User: What is the target?

Model: It is a DUF222 domain-containing protein from Actinomycetota, possibly just one domain of the full protein.

User: Here are the starting sequences.

Target: MASNELLGHYLNDHLAGSVTGLNLAEQIETENAGTPLGQSMGELVADIGADKATLEHLMEQLGVDKSSVKQTSGWVAEKLSRLRFNDRVTGSEALSRLMEMEMLSVGIEGKLGLWRALQAVAGSGAHPGQLGKGGQPGDVVDLDRLIHRAQDQLEKLESHRLEAAIAAFEER

Binder, a 68-residue minibinder: MLSSYVIYFSLVMSLLLDDDDDDDDNAPAVVRFLAFAFKAVLARRGDDDGVRFIRRFMDSYKKKKKKK

The predicted pose of the binder on its target:
């Protein structure tokens, strides 16, 4: 039987990642407020926020303390603020948007890895009911659905990433 | 030859960890998550050299924290 401590560390690392991803998505939304991109990022923010809440709910069901949330939130806000206000690294707003979207895509790939790891554990028969219990409609721990949600989020973001790349590298 | 994701990982780490006044102990979970996420992307692309690069980075990062 796997140690609850190891699972707790794993889930807390991913919770830190979800805080990071949510803050980054919110930053992109704010930077593009009043535009179609900002509106689309608002939809991604909502989706990412819902998946973070699902992870938090799962952690509560498993009795895992959410030990990293406050520390991560403060550190992330400081570092992302410095990236946003300091376009001097990239020299262009479009290139900054491209890099932010690439970073968010990597974060969502990490979330997909989490859901797949949990699905593998549930399928092994160790504790199948704890991770996927309740085959009822509206079960918030439906790992197949969470995997598809993450894939859809990546597809939506890819469209924005390509638009940012065109804007960043077009001649004037 | 290093892939674009390895270069991007290195750039992101240098930007996030480049503050002399920063206590690296304050955000170890984010660092571990990013290393995991970038390794996951590299592994899906079959870039074993990239995965090893990030592993070496994390080993060096851990040694640096133990010395402090």
């Amino acid at each position: 039987m796997a140690s609850n401590e190891l699972l707790g560390h794993y889930l807390n690392d991913h919770l830190a990642g979800s805080v990071t991803g949510l803050n980054l998505a919110e930053q992109i939304e704010t930077e593009n407020a009043g535009t179609p991109l900002g509106q689309s990022m608002g939809e991604l923010v909502a989706d990412i926020g819902a998946d973070k809440a699902t992870l938090e709910h799962l952690m509560e069901q498993l009795g895992v303390d959410k030990s990293s949330v406050k520390q991560t939130s403060g550190w992330v806000a400081e570092k992302l603020s410095r990236l946003r206000f300091n376009d001097r690294v990239t020299g262009s707003e479009a290139l900054s948007r491209l890099m932010e979207m690439e970073m968010l895509s990597v974060g969502i790939e990490g979330k997909l890895g989490l859901w797949r790891a949990l699905q593998a554990v549930a399928g092994s028969g160790a504790h199948p009911g704890q991770l996927g219990k309740g085959g009822q409609p509206g079960d918030v721990v439906d790992l197949d659905r969470l995997i598809h949600r993450a894939q859809d989020q990546l597809e939506k973001l890819e469209s924005h990433r390509l638009e940012a790349a065109i804007a960043a590298f077009e001649e004037r | 030859m290093l892939s674009s994701y390895v270069i991007y990982f290195s750039l992101v780490m240098s930007l996030l960890l480049d503050d002399d006044d920063d206590d690296d102990d304050n955000a170890p979970a984010v660092v571990r998550f990013l290393a995991f996420a970038f390794k996951a992307v590299l592994a899906r692309r079959g870039d074993d050299d990239g995965v090893r690069f990030i592993r070496r980075f994390m080993d060096s990062y851990k040694k640096k924290k133990k010395k402090k």

Where does the binder sit?

Model: It lies against several target helices, in a site that includes D13, H14, W75, M103, V106 and E109. The binder's first two helices and the loop between them make the contacts. All structures and effects on binding here are a model's predictions, presumably reasonable guesses, and none is measured.

User: Take the starting binder as the reference, with each mutant built on the current reference and compared with it. What does R to N at position 32 do?

Model: The binder's R32, in helix 2, forms a salt bridge with the target's D13. The mutation is predicted to be harmless, with no gain, so the reference stays. N32 hydrogen-bonds to D13, and the binder's D18 picks up a salt bridge with the target's R82. A neutral polar partner seems to serve D13 about as well as a charged one.

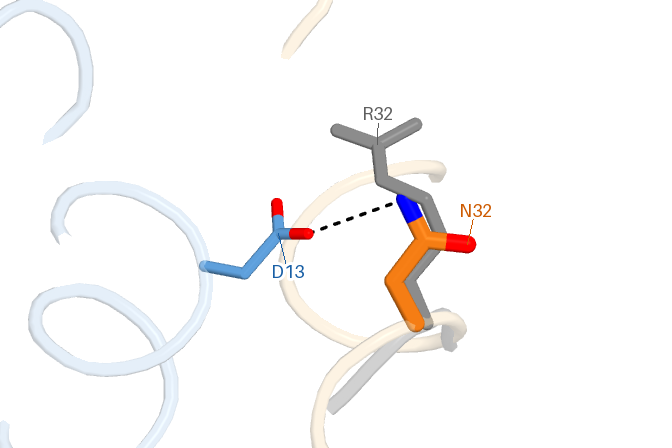
R to N at binder position 32 beside D13, with the old side chain gray, the new one orange and target residues blue. Each close-up shows one of several predicted models, with close polar atoms joined by dashes; the text follows the consensus of the predictions, so the two can differ.

User: What about A to R at position 40?

Model: A40, also in helix 2, has no lasting contact with the target. This mutation is predicted to stabilize the complex, and the mutant becomes the reference. R40 hydrogen-bonds to the backbone of the target's E109, forms a salt bridge with its side chain and lies against G113. The longer reach probably adds enough contact to outweigh the nearby positive charge of the target's R116.

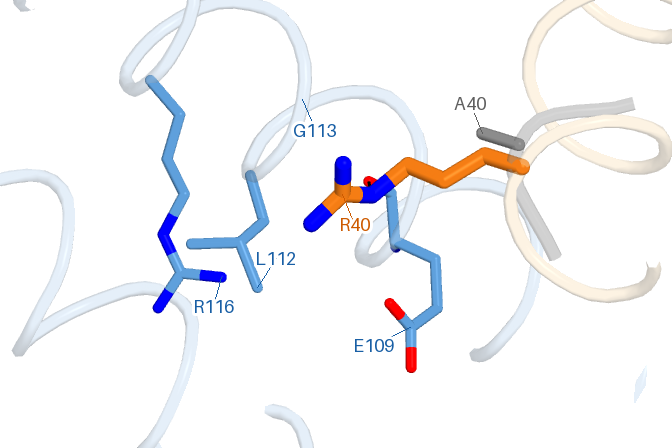
A to R at binder position 40, with the target's E109, L112, G113 and R116.

User: And A to M at position 27 together with V to Y at position 41?

Model: Both are in helix 2, where A27 touches the target's W75 and V41 touches its V106 and E109. The pair is predicted to be harmful and is dropped. M27 and Y41 keep those partners, Y41 adds the target's S105, and a few contacts appear elsewhere. These contacts don't explain the loss, and neither mutation can be singled out.

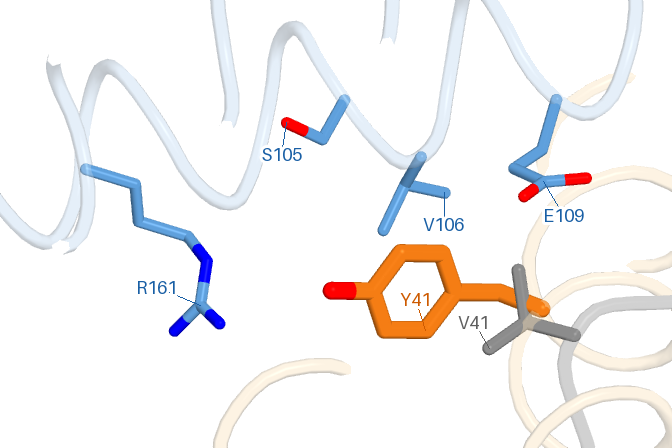
V to Y at binder position 41, with the target's S105, V106, E109 and R161.

User: How does N to I at position 26 fare?

Model: N26, at the start of helix 2, rests against the target's T72. The complex is predicted to be about as stable as before, so the reference keeps N26. I26 spreads over the target's Q71, T72 and W75, while the binder's D24 loses touch with W75. The gain and loss may cancel.

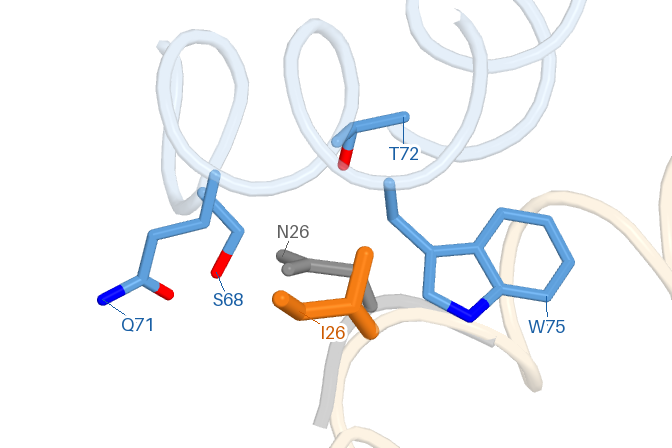
N to I at binder position 26, with the target's S68, Q71, T72 and W75.

User: What happens with L to F at position 34?

Model: L34, in helix 2, contacts the target's M103. The mutation is predicted to be helpful and joins R40 in the reference. F34 keeps M103 and also reaches the target's T20, so the ring probably fills the space between those helices more fully. Elsewhere, the binder's L16 shifts from the target's K79 and L83 to W75, and the binder's D18 pairs with the target's R82.

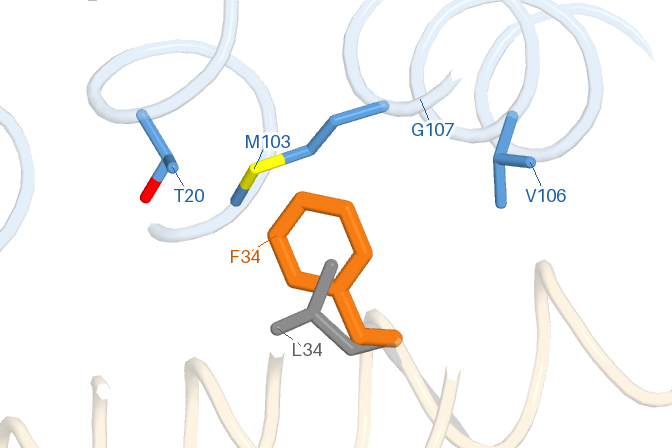
L to F at binder position 34, with the target's T20, M103, V106 and G107.

User: And F to R at position 36?

Model: F36, in helix 2, covers the target's H14, G110 and G113. Replacing it is predicted to be harmless but no better, and the reference is unchanged. R36 instead touches the target's Y10 and forms a salt bridge with D13. The new polar contact may compensate for losing the ring.

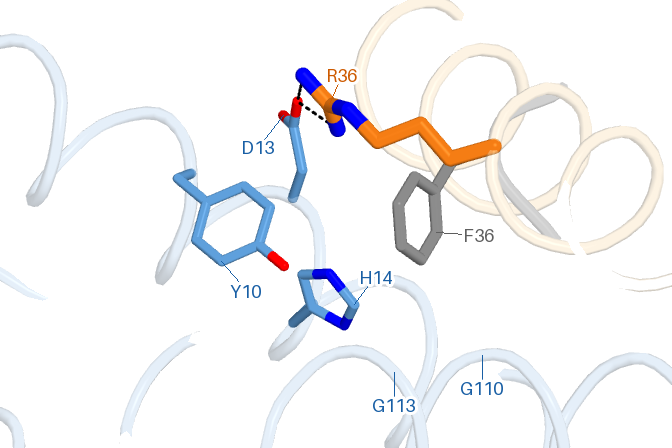
F to R at binder position 36, with the target's Y10, D13, H14, G110 and G113.

User: What about D to N at position 20 with R to F at position 44?

Model: The binder's D20 is in the loop and has no regular target partner, while R44, in helix 2, forms a salt bridge with the target's E109. Together the mutations are predicted to destabilize the complex, so neither is kept. N20 still has no partner, F44 only grazes E109, and the binder's A29 loses the target's D13. The missing salt bridge is a plausible cause, though the loop's change in charge could also matter.

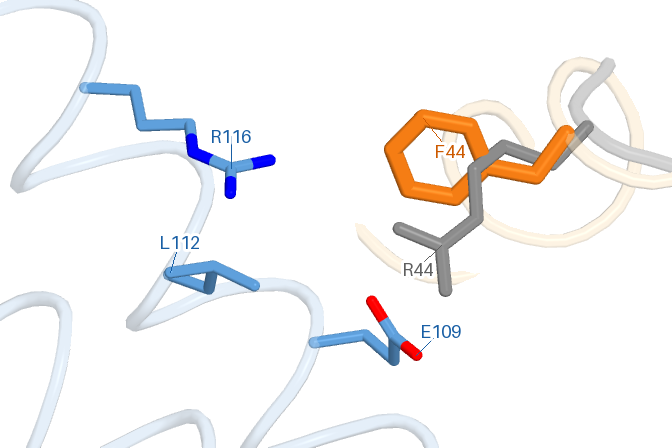
R to F at binder position 44, with the target's E109, L112 and R116.

User: How about V to I at position 30?

Model: V30, in helix 2, sits against the target's A16 and W75. Isoleucine here is predicted to be harmful, and valine stays. I30 touches the same residues, but the binder's N26 loses a hydrogen bond to the target's T72. The extra methyl group may crowd a snug spot and nudge this end of the helix.

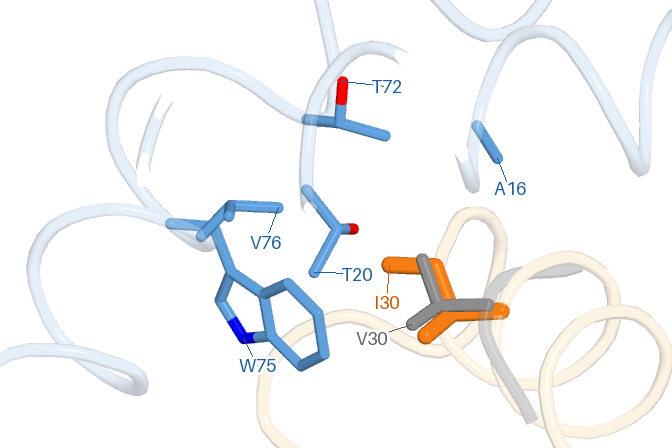
V to I at binder position 30, with the target's A16, T20, T72, W75 and V76.

User: And A to I at position 37?

Model: A37, in helix 2, lies against the target's V106. The mutation is predicted to destabilize the complex severely and is discarded. The mutant cannot be placed reliably on the target, so its contacts are unknown. Most likely the helix runs too close to the target here to accommodate a bulky, branched side chain.

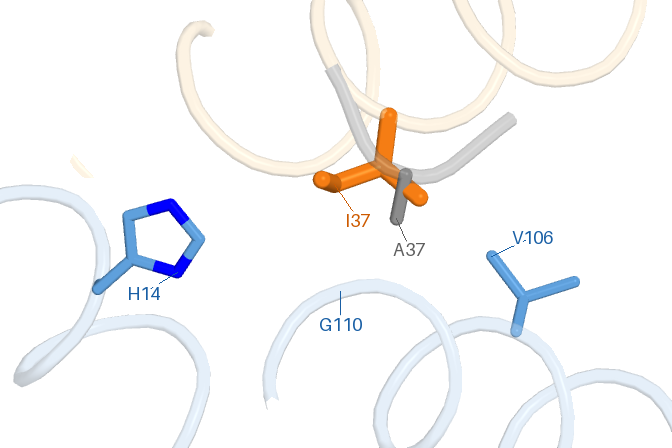
A to I at binder position 37, with the target's H14, V106 and G110.

User: What does F to H at position 33 do?

Model: F33, in helix 2, touches the target's H14, G17, G107 and G110. Histidine is predicted to be very harmful, so the reference keeps F33. H33 retains H14 and G17 but loses G107 and G110, and the binder's R40 loses its salt bridge with the target's E109. Glycines leave shallow hollows on a helix, and a smaller, more polar ring probably fills these poorly.

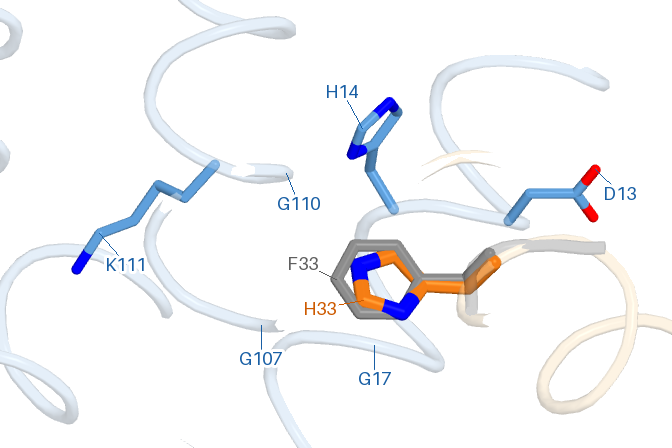
F to H at binder position 33, with the target's D13, H14, G17, G107, G110 and K111.

User: And F to L at position 33?

Model: This replaces the same ring, which spans the target's H14 and the neighboring glycines. A large destabilization of the complex is predicted, and F33 again stays. No trustworthy binding arrangement emerges for this mutant. Leucine is hydrophobic and histidine is a flat ring, yet neither suffices, which suggests the site needs phenylalanine's combination of size, flatness and nonpolar surface.

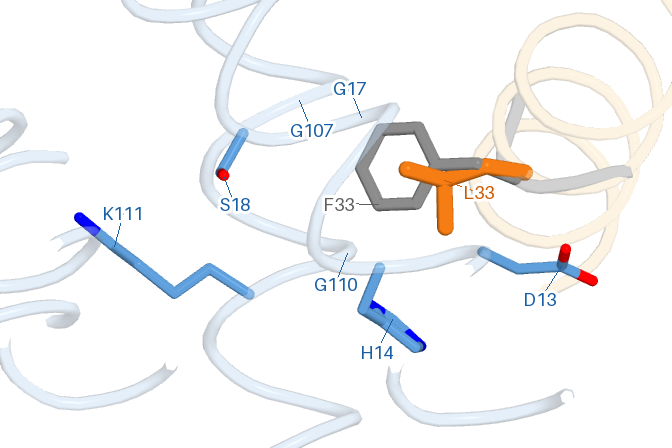
F to L at binder position 33, with the target's D13, H14, G17, S18, G107, G110 and K111.

User: What about Y to L at position 8 with N to I at position 26?

Model: Y8, in helix 1, contacts the target's M99 and E102. In the current reference, N26 hydrogen-bonds to the target's T72 and to the backbone of Q71. The pair is predicted to stabilize the complex, and both mutations enter the reference. L8 keeps only E102, while I26 lies across Q71, T72 and W75. The binder's A29 loses the target's D13, and R40 loses its salt bridge with the target's E109.

Nonpolar contact with W75 may help, but I26 alone made no predicted difference before F34 was present, and L8 has no mutant of its own. The credit therefore belongs to the pair.

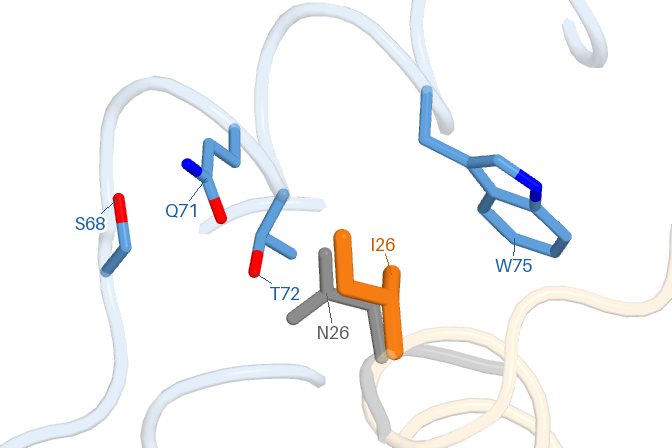
N to I at binder position 26, with the target's S68, Q71, T72 and W75.

User: How does V to I at position 41 fare?

Model: In this reference, V41 touches the target's E109. The swap is predicted to be harmless, without improvement, and is not kept. I41 also reaches the target's V106, as does the binder's F34, while the binder's Y5 loses that contact. There seems to be room for an extra methyl group, which mostly reshuffles contacts.

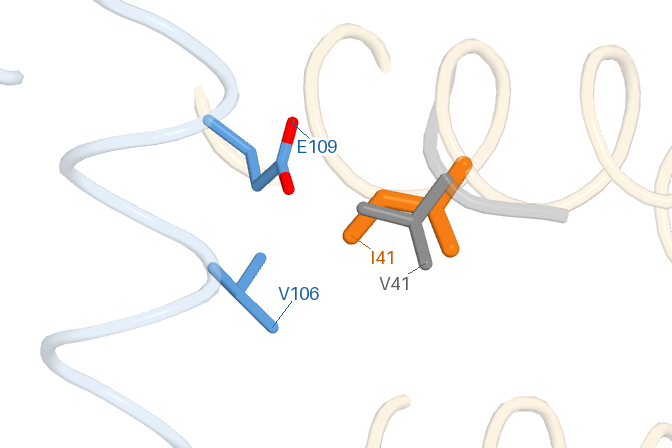
V to I at binder position 41, with the target's V106 and E109.

User: And I to H at position 26 with V to K at position 41?

Model: I26 lies over the target's Q71, T72 and W75, and V41 meets its E109. This mutant is predicted to destabilize the complex greatly and is set aside. H26 and K41 keep the same partners, and K41 even adds a salt bridge with E109, so the contacts offer no clear explanation. Burying polar groups in place of nonpolar ones could be costly, but either mutation or both may be responsible.

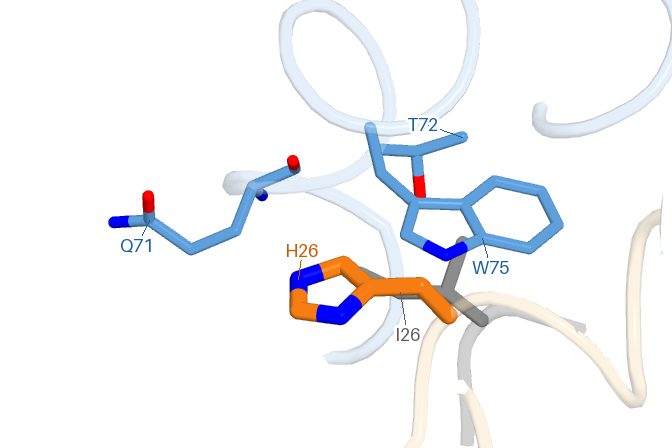
I to H at binder position 26, with the target's Q71, T72 and W75.

User: What happens with Y to G at position 5?

Model: Y5, in helix 1, leans on the target's V106. Removing the side chain is predicted to be harmless, and with nothing gained the reference stands. G5 makes no consistent target contact. The tyrosine probably contributes little, perhaps because the binder's A37 and F38 also cover V106.

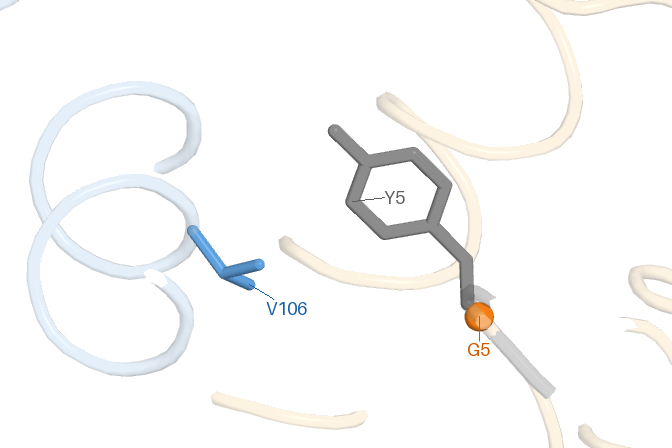
Y to G at binder position 5, with the target's V106.

User: And A to S at position 29 with D to E at position 47?

Model: A29, in helix 2, only brushes the target's D13 and A16, and D47, in a loop, has no persistent target contact. The pair is predicted neither to stabilize nor to destabilize the complex, and is not adopted. S29 hydrogen-bonds to D13, while E47 remains without a partner. The new bond may merely replace one that D13 could make with water.

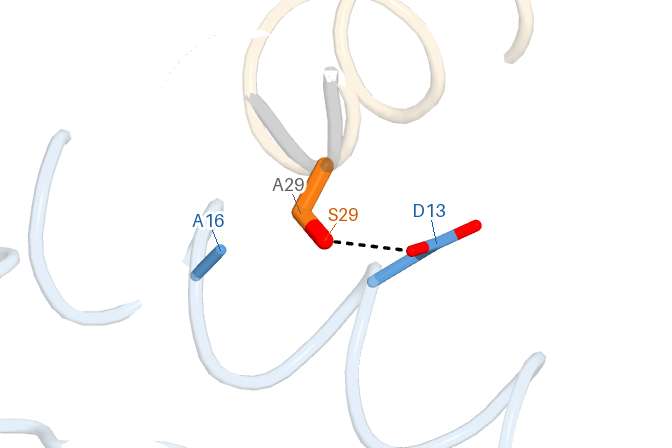
A to S at binder position 29, with the target's D13 and A16.

User: Which design is best overall?

Model: It is the reference carrying Y to L at position 8, N to I at position 26, L to F at position 34 and A to R at position 40. It is predicted to form a far more stable complex than the starting binder, with a confidently modelled interface.

Its sequence is: MLSSYVILFSLVMSLLLDDDDDDDDIAPAVVRFFAFAFKRVLARRGDDDGVRFIRRFMDSYKKKKKKK

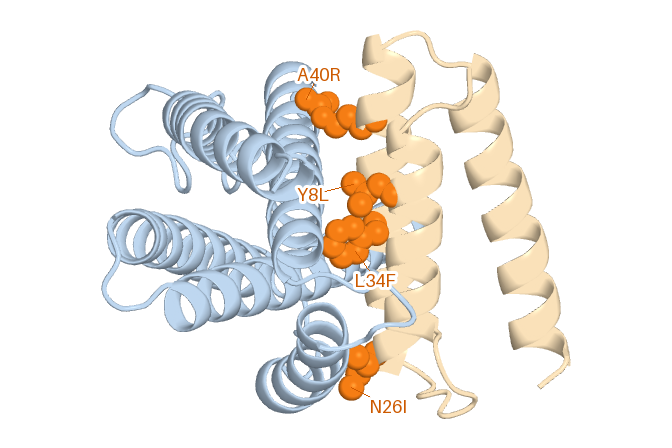
The whole final complex, with the target pale blue, the binder pale orange and side chains that differ from the start as orange spheres.

User: So what does this target want from a binder?

Model: The predictions favor a closely fitted, nonpolar face on the binder's helix 2. Position 33 wants phenylalanine against the target's H14 and nearby glycines, and position 34 prefers phenylalanine to leucine between the target's T20 and M103. Small side chains suit the apparently tight spots, with alanine at position 37 against the target's V106 and valine at position 30 against its W75. Leucine at position 8 and isoleucine at position 26 are favored as a pair.

Near the target's E109, the predictions favor arginine at position 40, whose backbone hydrogen bond persists in the best design without its salt bridge. Arginine at position 44 and valine or isoleucine at position 41 also look suitable, though the evidence against alternatives comes from double mutants. Positions 5, 29, 32 and 36 tolerate the substitutions tried.

The changes to avoid, according to the predictions, are histidine or leucine at position 33, added bulk at positions 30 and 37, and trading nonpolar residues for polar ones at positions 26 and 41 together, even when that creates a salt bridge.